# Mutating a minibinder against sea cucumber D-dopachrome decarboxylase

The target is D-dopachrome decarboxylase from *Stichopus japonicus*.

Target sequence: MPLIFITTNLSKDKVPDNFISEFAEEVAHIMKKPIQVVTVAIRTDVQMFRFGSTDPAAVVMVRDLQPFDNPERNKKTSSGIINFVVEGLKLSPNRINTVMLPEDANCIGLGDGSLLSEKQH

Starting binder: DEEERVVLLVRVTLPDGTTEIIEATATILDDDDEPDELRIRVRSPDKIKTKRLSADDPPPSDEEIARIAARALYGDDVRVEILNQ

The two are predicted to dock like this:
């Protein structure tokens, strides 16, 4: 269940009108998941400081039901996500990074009050 | 893991005669674990689209890339002119 959140100090008018739906499709492709299990969001107009500057920047938090324990796979996942965000938001590659952290199905609550682990076999 | 990249600035003429300027980026992705692919990403002032193709031999020309990018945004009934050749 991919959960990907972009945080940026860019204003919302710098984000293409269809960015979020296209980002969801790209994440589904990169992570080899059905789009129905992908959640993406972008937060714009956030105060940010990164590497000594308040210039345009972004951080992408990447959560999924995987251990993220293969560096070569992580590099491909990160590079794909970074490339989309750089090209879509016109950011410098020097001003963006990902953070990839595993999810636990016992720690994901659903709207019906169950845990995600109760829906898996 | 070597990537090759072409950036094209394209004027697109729509069926109503209006023109738009778009940026198309074509990247050949060479992944040892998967077949080679050509990724074309196109950005207009307010839209983004991504198209993926098998990386054929020979690779598509700049004009073919520009046409694919423009059609991804606007549909098939468009004309293209590459501005940075």
């Amino acid at each position: 269940m991919p959960l990907i959140f972009i945080t940026t100090n860019l204003s919302k008018d710098k984000v293409p009108d269809n960015f979020i739906s296209e980002f969801a499709e790209e994440v589904a492709h990169i992570m080899k998941k059905p789009i129905q299990v992908v959640t993406v969001a972008i937060r714009t107009d956030v105060q940010m400081f990164r590497f000594g500057s308040t210039d345009p920047a972004a951080v992408v938090m990447v959560r999924d039901l995987q251990p993220f324990d293969n560096p070569e796979r992580n590099k491909k996942t990160s590079s794909g996500i970074i490339n989309f965000v750089v090209e879509g938001l016109k950011l410098s590659p020097n001003r963006i990074n990902t953070v990839m952290l595993p999810e636990d199905a016992n720690c994901i609550g659903l709207g019906d009050g169950s845990l995600l682990s109760e829906k898996q076999h | 893991d070597e990537e090759e990249r072409v950036v094209l600035l394209v004027r697109v003429t729509l069926p109503d005669g209006t023109t738009e300027i778009i940026e198309a980026t074509a990247t050949i992705l060479d992944d040892d674990d998967e077949p080679d692919e050509l990724r074309i990403r196109v950005r207009s002032p307010d839209k983004i689209k991504t198209k993926r193709l098998s990386a054929d031999d020979p690779p598509p020309s700049d004009e073919e890339i520009a046409r694919i990018a423009a059609r991804a945004l606007y549909g098939d009934d468009v004309r293209v002119e590459i501005l940075n050749q």

Every structure and binding outcome here is a computed prediction, and none has been measured.

## Variant 1

With Asp31 to Asn and Lys47 to Leu, the binder is predicted to hold the target far more loosely than the running best, which is the starting design. In that design, binder Asp31 forms a salt bridge from a loop to target Lys76, while Lys47, on the fourth strand, rests against target Asn18. The variant has no reliable pose. Removing a paired charge could hurt, as could putting leucine beside a polar residue, but the effects can't be separated.

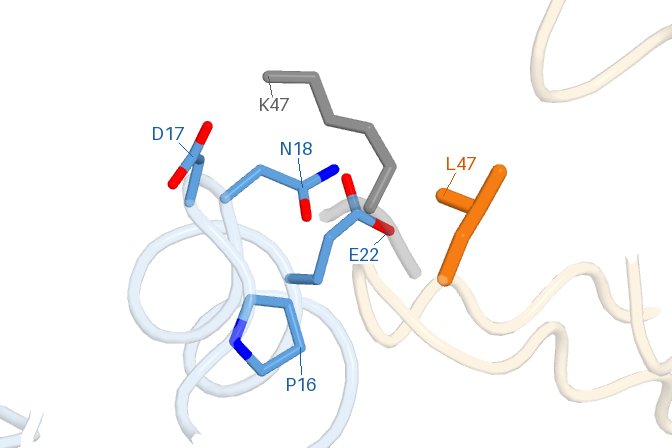
Lys47 to Leu, laid onto the earlier pose near target Asp17, Asn18 and Glu22, with the old side chain gray, the new one orange and target residues blue. Here and below, any dashes link polar atoms that lie close in one sampled model; some don't hold up in repeat predictions, and the text doesn't count them.

## Variant 2

The pair Thr25 to Ile and Asp46 to Asn is predicted to outperform the running best. On the binder's second strand, threonine only grazes target Glu87, whereas the larger isoleucine packs against it. The binder's loop residue Asp46 shares a backbone hydrogen bond with target Asp17, but puts like charges close together. Asparagine keeps that bond, removes the repulsion and adds a side-chain hydrogen bond. Either mutation could explain the gain, which comes despite binder Lys49 no longer packing on target Glu22. Both are carried forward.

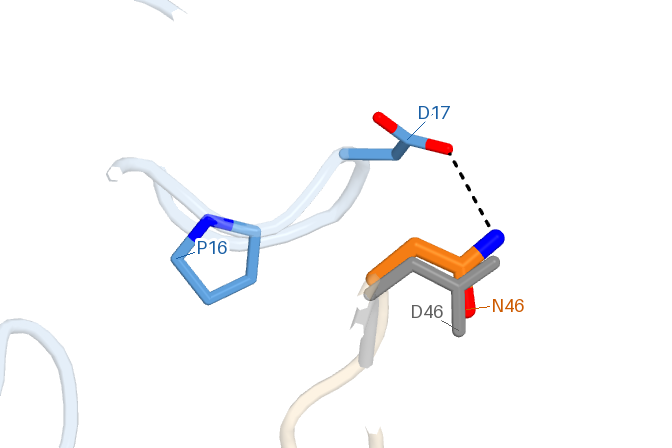
Asp46 to Asn, with target Pro16 and Asp17.

## Variant 3

Under Glu3 to Lys and Ile48 to Leu, predicted binding is essentially unaffected. The binder's Glu3 only brushes target Asn83, and lysine finds no lasting partner. On the fourth strand, Ile48 lies against target Pro16, Glu22 and Phe84, with a backbone hydrogen bond to Asn18. Leucine keeps most of this, trading target Glu22 for Phe19 and Gly88. This largely hydrophobic patch seems to accept either shape. The running best stays.

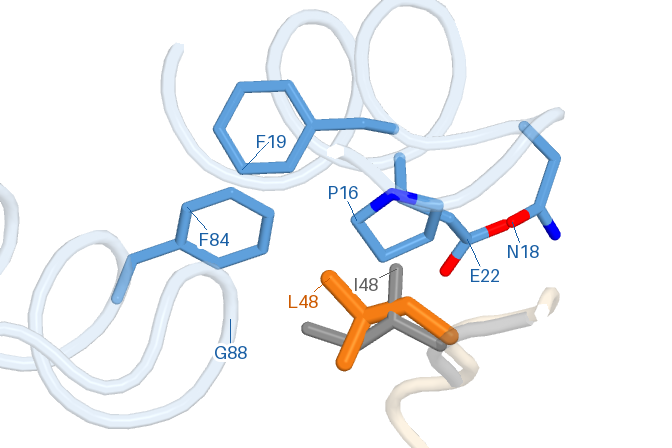
Ile48 to Leu, with target Pro16, Phe19, Glu22, Phe84 and Gly88.

## Variant 4

After Arg39 to Lys and Arg41 to Ala, the modelled grip is much weaker than the running best's. Both positions lie on the binder's third strand. Lysine preserves the salt bridge from position 39 to target Glu87. Alanine, though, hardly reaches the target, whereas Arg41 pairs with target Glu26 and Glu87 and lies against Phe84. Binder Ile25 also loses its packing. Removing Arg41 is the likelier cause, although it isn't tested alone.

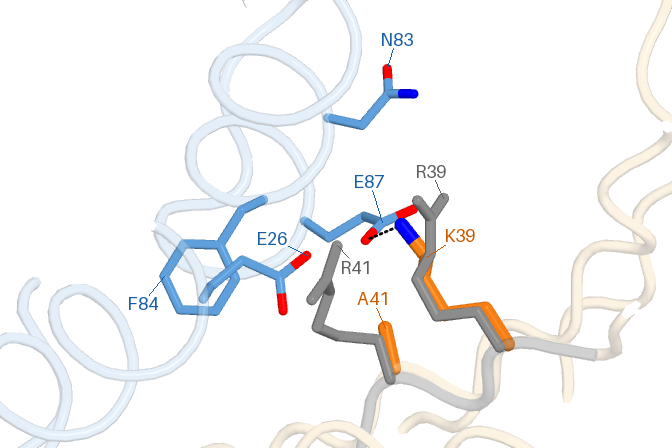
Arg41 to Ala and Arg39 to Lys, with target Glu26, Asn83, Phe84 and Glu87.

## Variant 5

Glu37 to Gln together with Lys49 to Arg is expected to match the running best. The binder's third-strand Glu37 makes only glancing contact with target His29, and glutamine makes nothing steady. On the fourth strand, arginine reproduces lysine's salt bridge to target Glu22, suggesting that either positive side chain serves. Neither mutation is kept.

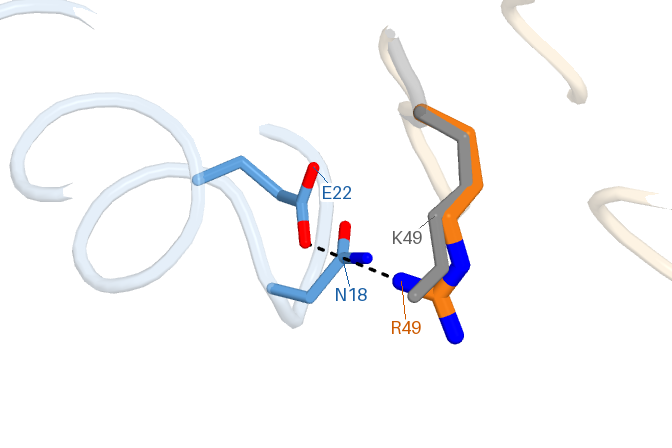
Lys49 to Arg, with target Asn18 and Glu22.

## Variant 6

Arg43 to Asn with Arg52 to Glu strongly disfavours the predicted interaction. In the running best, the binder's third-strand Arg43 hydrogen-bonds to the backbone of target Lys14 and Gly88, though it also sits near the like-charged Lys90. Binder Arg52, on the fourth strand, forms a salt bridge with target Glu26 and both hydrogen-bonds to and leans on His29. The variant can't be placed with confidence. A glutamate facing target Glu26 would turn attraction into repulsion, but the shorter residue at 43 may contribute too.

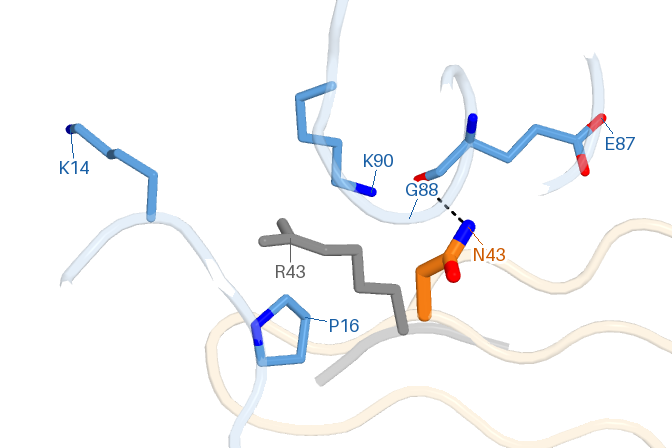
Arg43 to Asn, with target Lys14, Glu87, Gly88 and Lys90.

## Variant 7

With Arg39 to Asp and Arg41 to Met, the binder is expected to hold on far less tightly than the running best. Both binder arginines form salt bridges to target Glu87, and Arg41 also reaches Glu26. Methionine is long but uncharged, and aspartate brings negative charge to an already acidic surface. No dependable pose emerges, plausibly because the charges no longer complement each other.

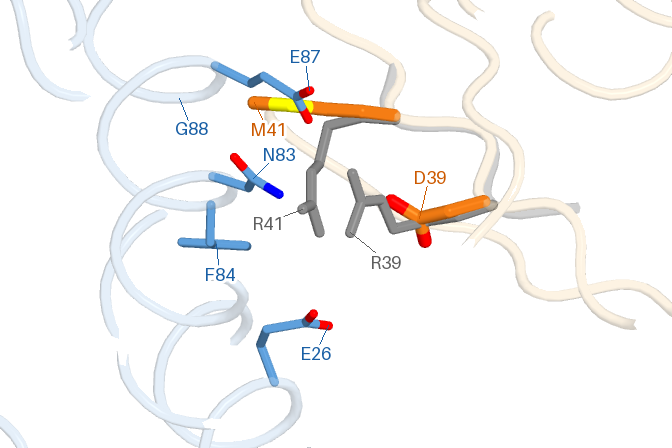
Arg41 to Met and Arg39 to Asp, laid onto the earlier pose near target Glu26, Phe84 and Glu87.

## Variant 8

The combination of Glu34 to Tyr and Arg52 to Gln falls far short of the running best in the prediction. In the binder's loop, tyrosine replaces a salt bridge to target Lys32 with packing against Lys32 and His29. Glutamine at 52 keeps the hydrogen bond to target His29, but loses the packing there and the bridge to Glu26. Binder Arg39 picks up those contacts, yet binder Asp31 loses its bridge to target Lys76. The cost may be spread over several of these changes.

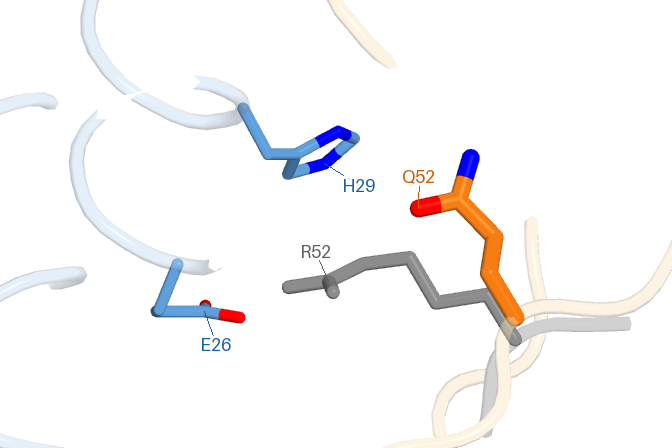
Arg52 to Gln, with target Glu26 and His29.

## Variant 9

Under Glu3 to Met and Arg41 to Ile, modelled binding is heavily disfavoured. The binder's position 3 still just skims target Asn83. Isoleucine at 41 preserves packing against target Phe84 and Glu87, but can't form arginine's salt bridges. New bridges from binder Arg39 to target Glu26 and from binder Glu23 to target Lys90 don't make up the difference. Packing alone seems insufficient at position 41.

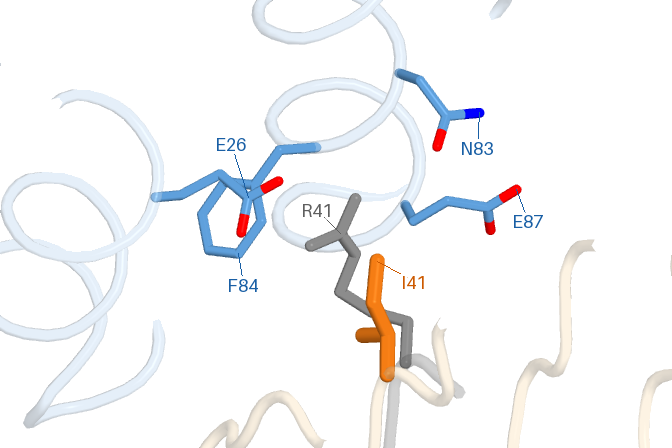
Arg41 to Ile, with target Glu26, Phe84 and Glu87.

## Variant 10

After Lys47 to Pro and Ile48 to Val, the predicted hold is much looser than the running best's. These neighbours on the binder's fourth strand normally cover target Asn18 and the patch around Pro16 and Phe84. Proline lacks a backbone NH and may distort the strand beside the backbone bond to target Asn18, while the smaller valine may underfill the patch. With no trustworthy pose, both explanations remain tentative.

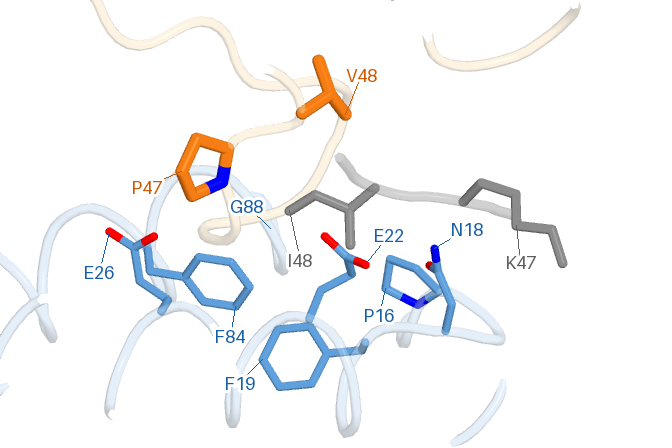
Ile48 to Val and Lys47 to Pro, laid onto the earlier pose near target Pro16, Asn18, Glu22 and Phe84.

## Variant 11

Glu3 to Lys paired with Arg41 to Tyr is predicted to underperform the running best by a wide margin. The binder's Lys3 scarcely meets target Asn83, and it already appeared in the neutral variant 3, which points toward position 41. Tyrosine lies against target Phe84 and Glu87, but the salt bridges are gone, and binder Arg39 again engages target Glu26 without a rescue. Small, aliphatic or aromatic, each replacement for Arg41 has lacked the positive charge this site appears to need.

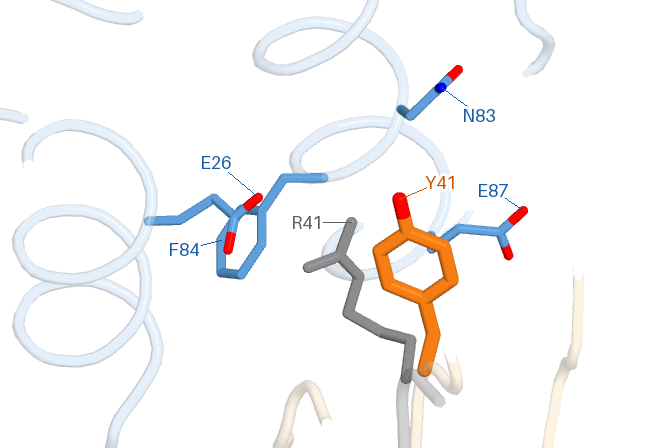
Arg41 to Tyr, with target Glu26, Phe84 and Glu87.

## Variant 12

With Arg5 to Pro and Glu23 to Tyr, the computed interaction is disfavoured. The binder's Arg5 reaches from the first strand to form a salt bridge with target Glu87. Proline loses it and may also unsettle the strand. On the second strand, Glu23 only grazes target Lys90, and tyrosine finds no stable contact. Position 5 is the more obvious suspect, though the pair leaves that open.

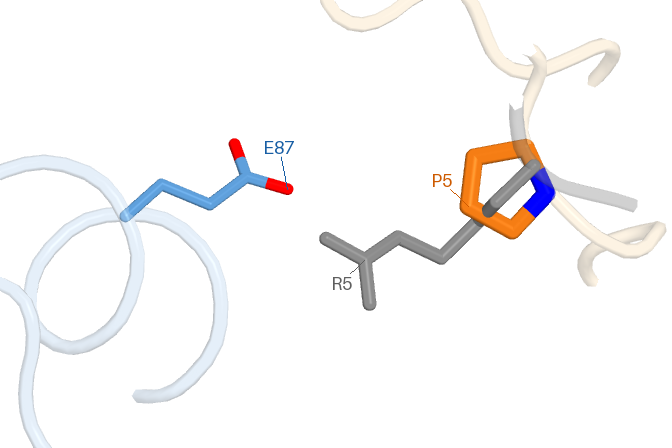
Arg5 to Pro, with target Glu87.

## Variant 13

After Glu3 to Asp and Glu34 to Val, the binder is predicted to hold on about as tightly as the running best. Neither new loop residue keeps steady contact with the target, so the faint touch on target Asn83 and the salt bridge to Lys32 both disappear. That bridge seems dispensable, which hints that losing it was not the main problem in variant 8. The running best is unchanged.

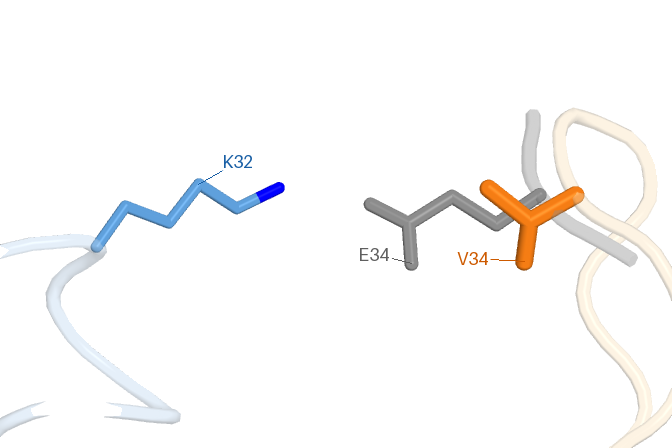
Glu34 to Val, with target Lys32.

## Variant 14

The pair Ile25 to Leu and Asn46 to Gln is expected to underperform the running best. Leucine packs against target Glu87 as isoleucine does. Glutamine keeps the backbone bond to target Asp17 but loses the side-chain hydrogen bond, perhaps because its extra carbon misplaces the amide. A new salt bridge from binder Glu23 to target Lys90 doesn't compensate. This suggests that length matters at 46, although leucine's shape could also play a part.

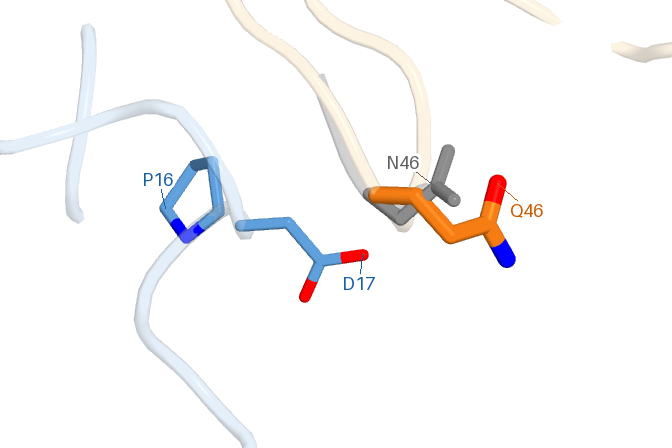
Asn46 to Gln, with target Pro16 and Asp17.

## Variant 15

Under Thr27 to Val and Arg43 to His, the modelled interaction is disfavoured. Position 27, on the binder's second strand, has no lasting target contact either way. Histidine at 43 gives up arginine's hydrogen bonds to the backbone of target Lys14 and Gly88, along with its contact with Lys90. It bonds instead to the backbone of target Glu87 and nestles against Glu87 and Gly88. The contacts alone don't show why this exchange comes out behind.

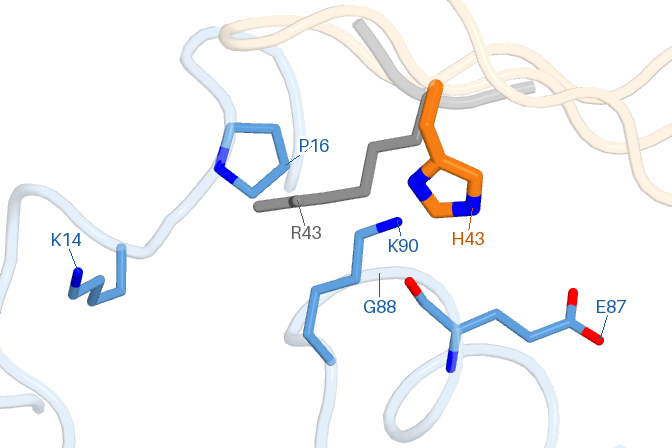
Arg43 to His, with target Lys14, Glu87, Gly88 and Lys90.

## Variant 16

With Arg43 to Ile and Arg52 to Tyr, the binder is predicted to hold the target more tightly than the running best. Isoleucine drops arginine's hydrogen bonds, packs against target Glu87 and takes a positive charge away from Lys90. Histidine also eased that repulsion, so charge relief alone is an unlikely explanation. Tyrosine trades the salt bridge to target Glu26 for a hydrogen bond and lays its ring against Glu26 and His29, coverage that glutamine lacked.

Elsewhere, binder Glu37 gains a hydrogen bond to target His29 and binder Lys49 packs on target Glu22 again, while binder Arg41 stops packing on target Glu87. Neither mutation can take sole credit, and both are carried forward.

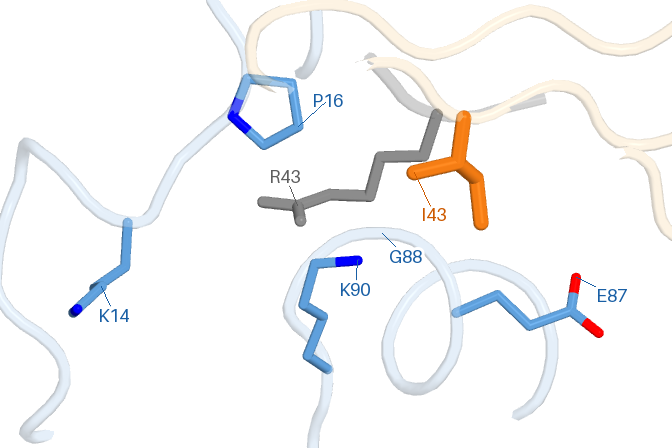
Arg43 to Ile, with target Lys14, Glu87, Gly88 and Lys90.

## Variant 17

Glu34 to Asp with Asp57 to Asn is predicted to match the new running best. In the binder's loop, the shorter aspartate still forms the salt bridge to target Lys32. Loop position 57 has no steady target contact before or after. Neither mutation is kept.

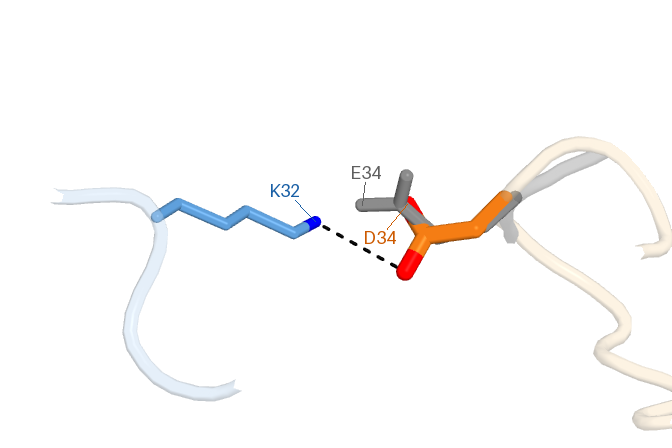
Glu34 to Asp, with target Lys32.

## Variant 18

Under Asp1 to Ser and Asp57 to Asn, predicted binding is about the same. Neither of these binder loop positions engages the target consistently, so removing their charges probably changes little at the interface. The running best stands.

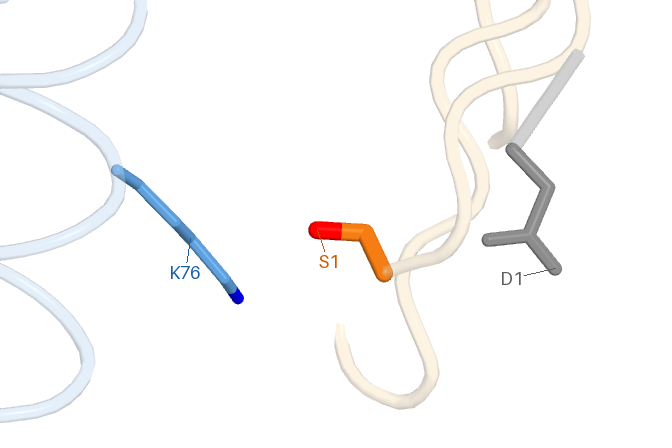
Asp1 to Ser, with the old binder laid onto the new pose and target Lys76 shown.

## What this target wants

The best design is variant 16, which carries Thr25 to Ile, Arg43 to Ile, Asp46 to Asn and Arg52 to Tyr. Its interface is modelled with confidence, and it is predicted to bind far better than the starting design.

Final binder: DEEERVVLLVRVTLPDGTTEIIEAIATILDDDDEPDELRIRVISPNKIKTKYLSADDPPPSDEEIARIAARALYGDDVRVEILNQ

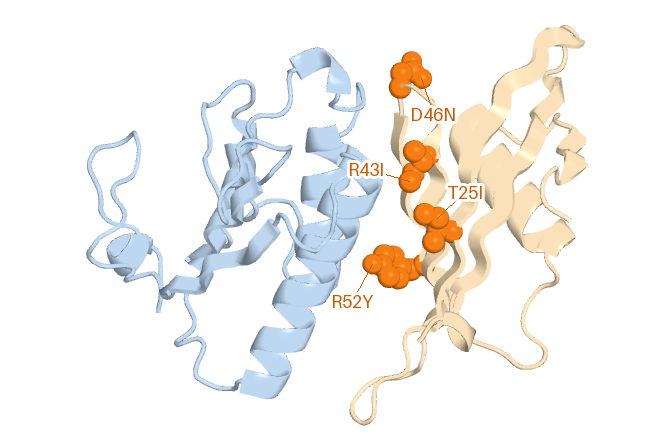
The final complex, with the target pale blue, the binder pale orange and the side chains that differ from the start as orange spheres.

The predictions favour positive charge facing the target's acidic helical surface. Binder Arg41 is the clearest case, bridging target Glu26 and Glu87 while resting on Phe84, and every variant that replaces it fares far worse. Binder Arg5 also pairs with target Glu87, and either lysine or arginine at binder position 49 suits target Glu22.

Around those charges, the predictions favour close packing: isoleucines at binder positions 25 and 43 against target Glu87, isoleucine or leucine at 48 over target Pro16 and Phe84, and tyrosine at 52 across target Glu26 and His29. At binder position 46, they favour a short, neutral amide that hydrogen-bonds to target Asp17. These preferences all come from paired mutations, so the individual contributions are uncertain.

Binder Asp31 and Lys47, which meet target Lys76 and Asn18, are worth keeping, while positions 1, 3, 34 and 57 look more forgiving. The predictions argue against uncharged residues at binder position 41, acidic side chains facing the target's Asp17, Glu26 or Glu87, and prolines in the binder strands that meet the target.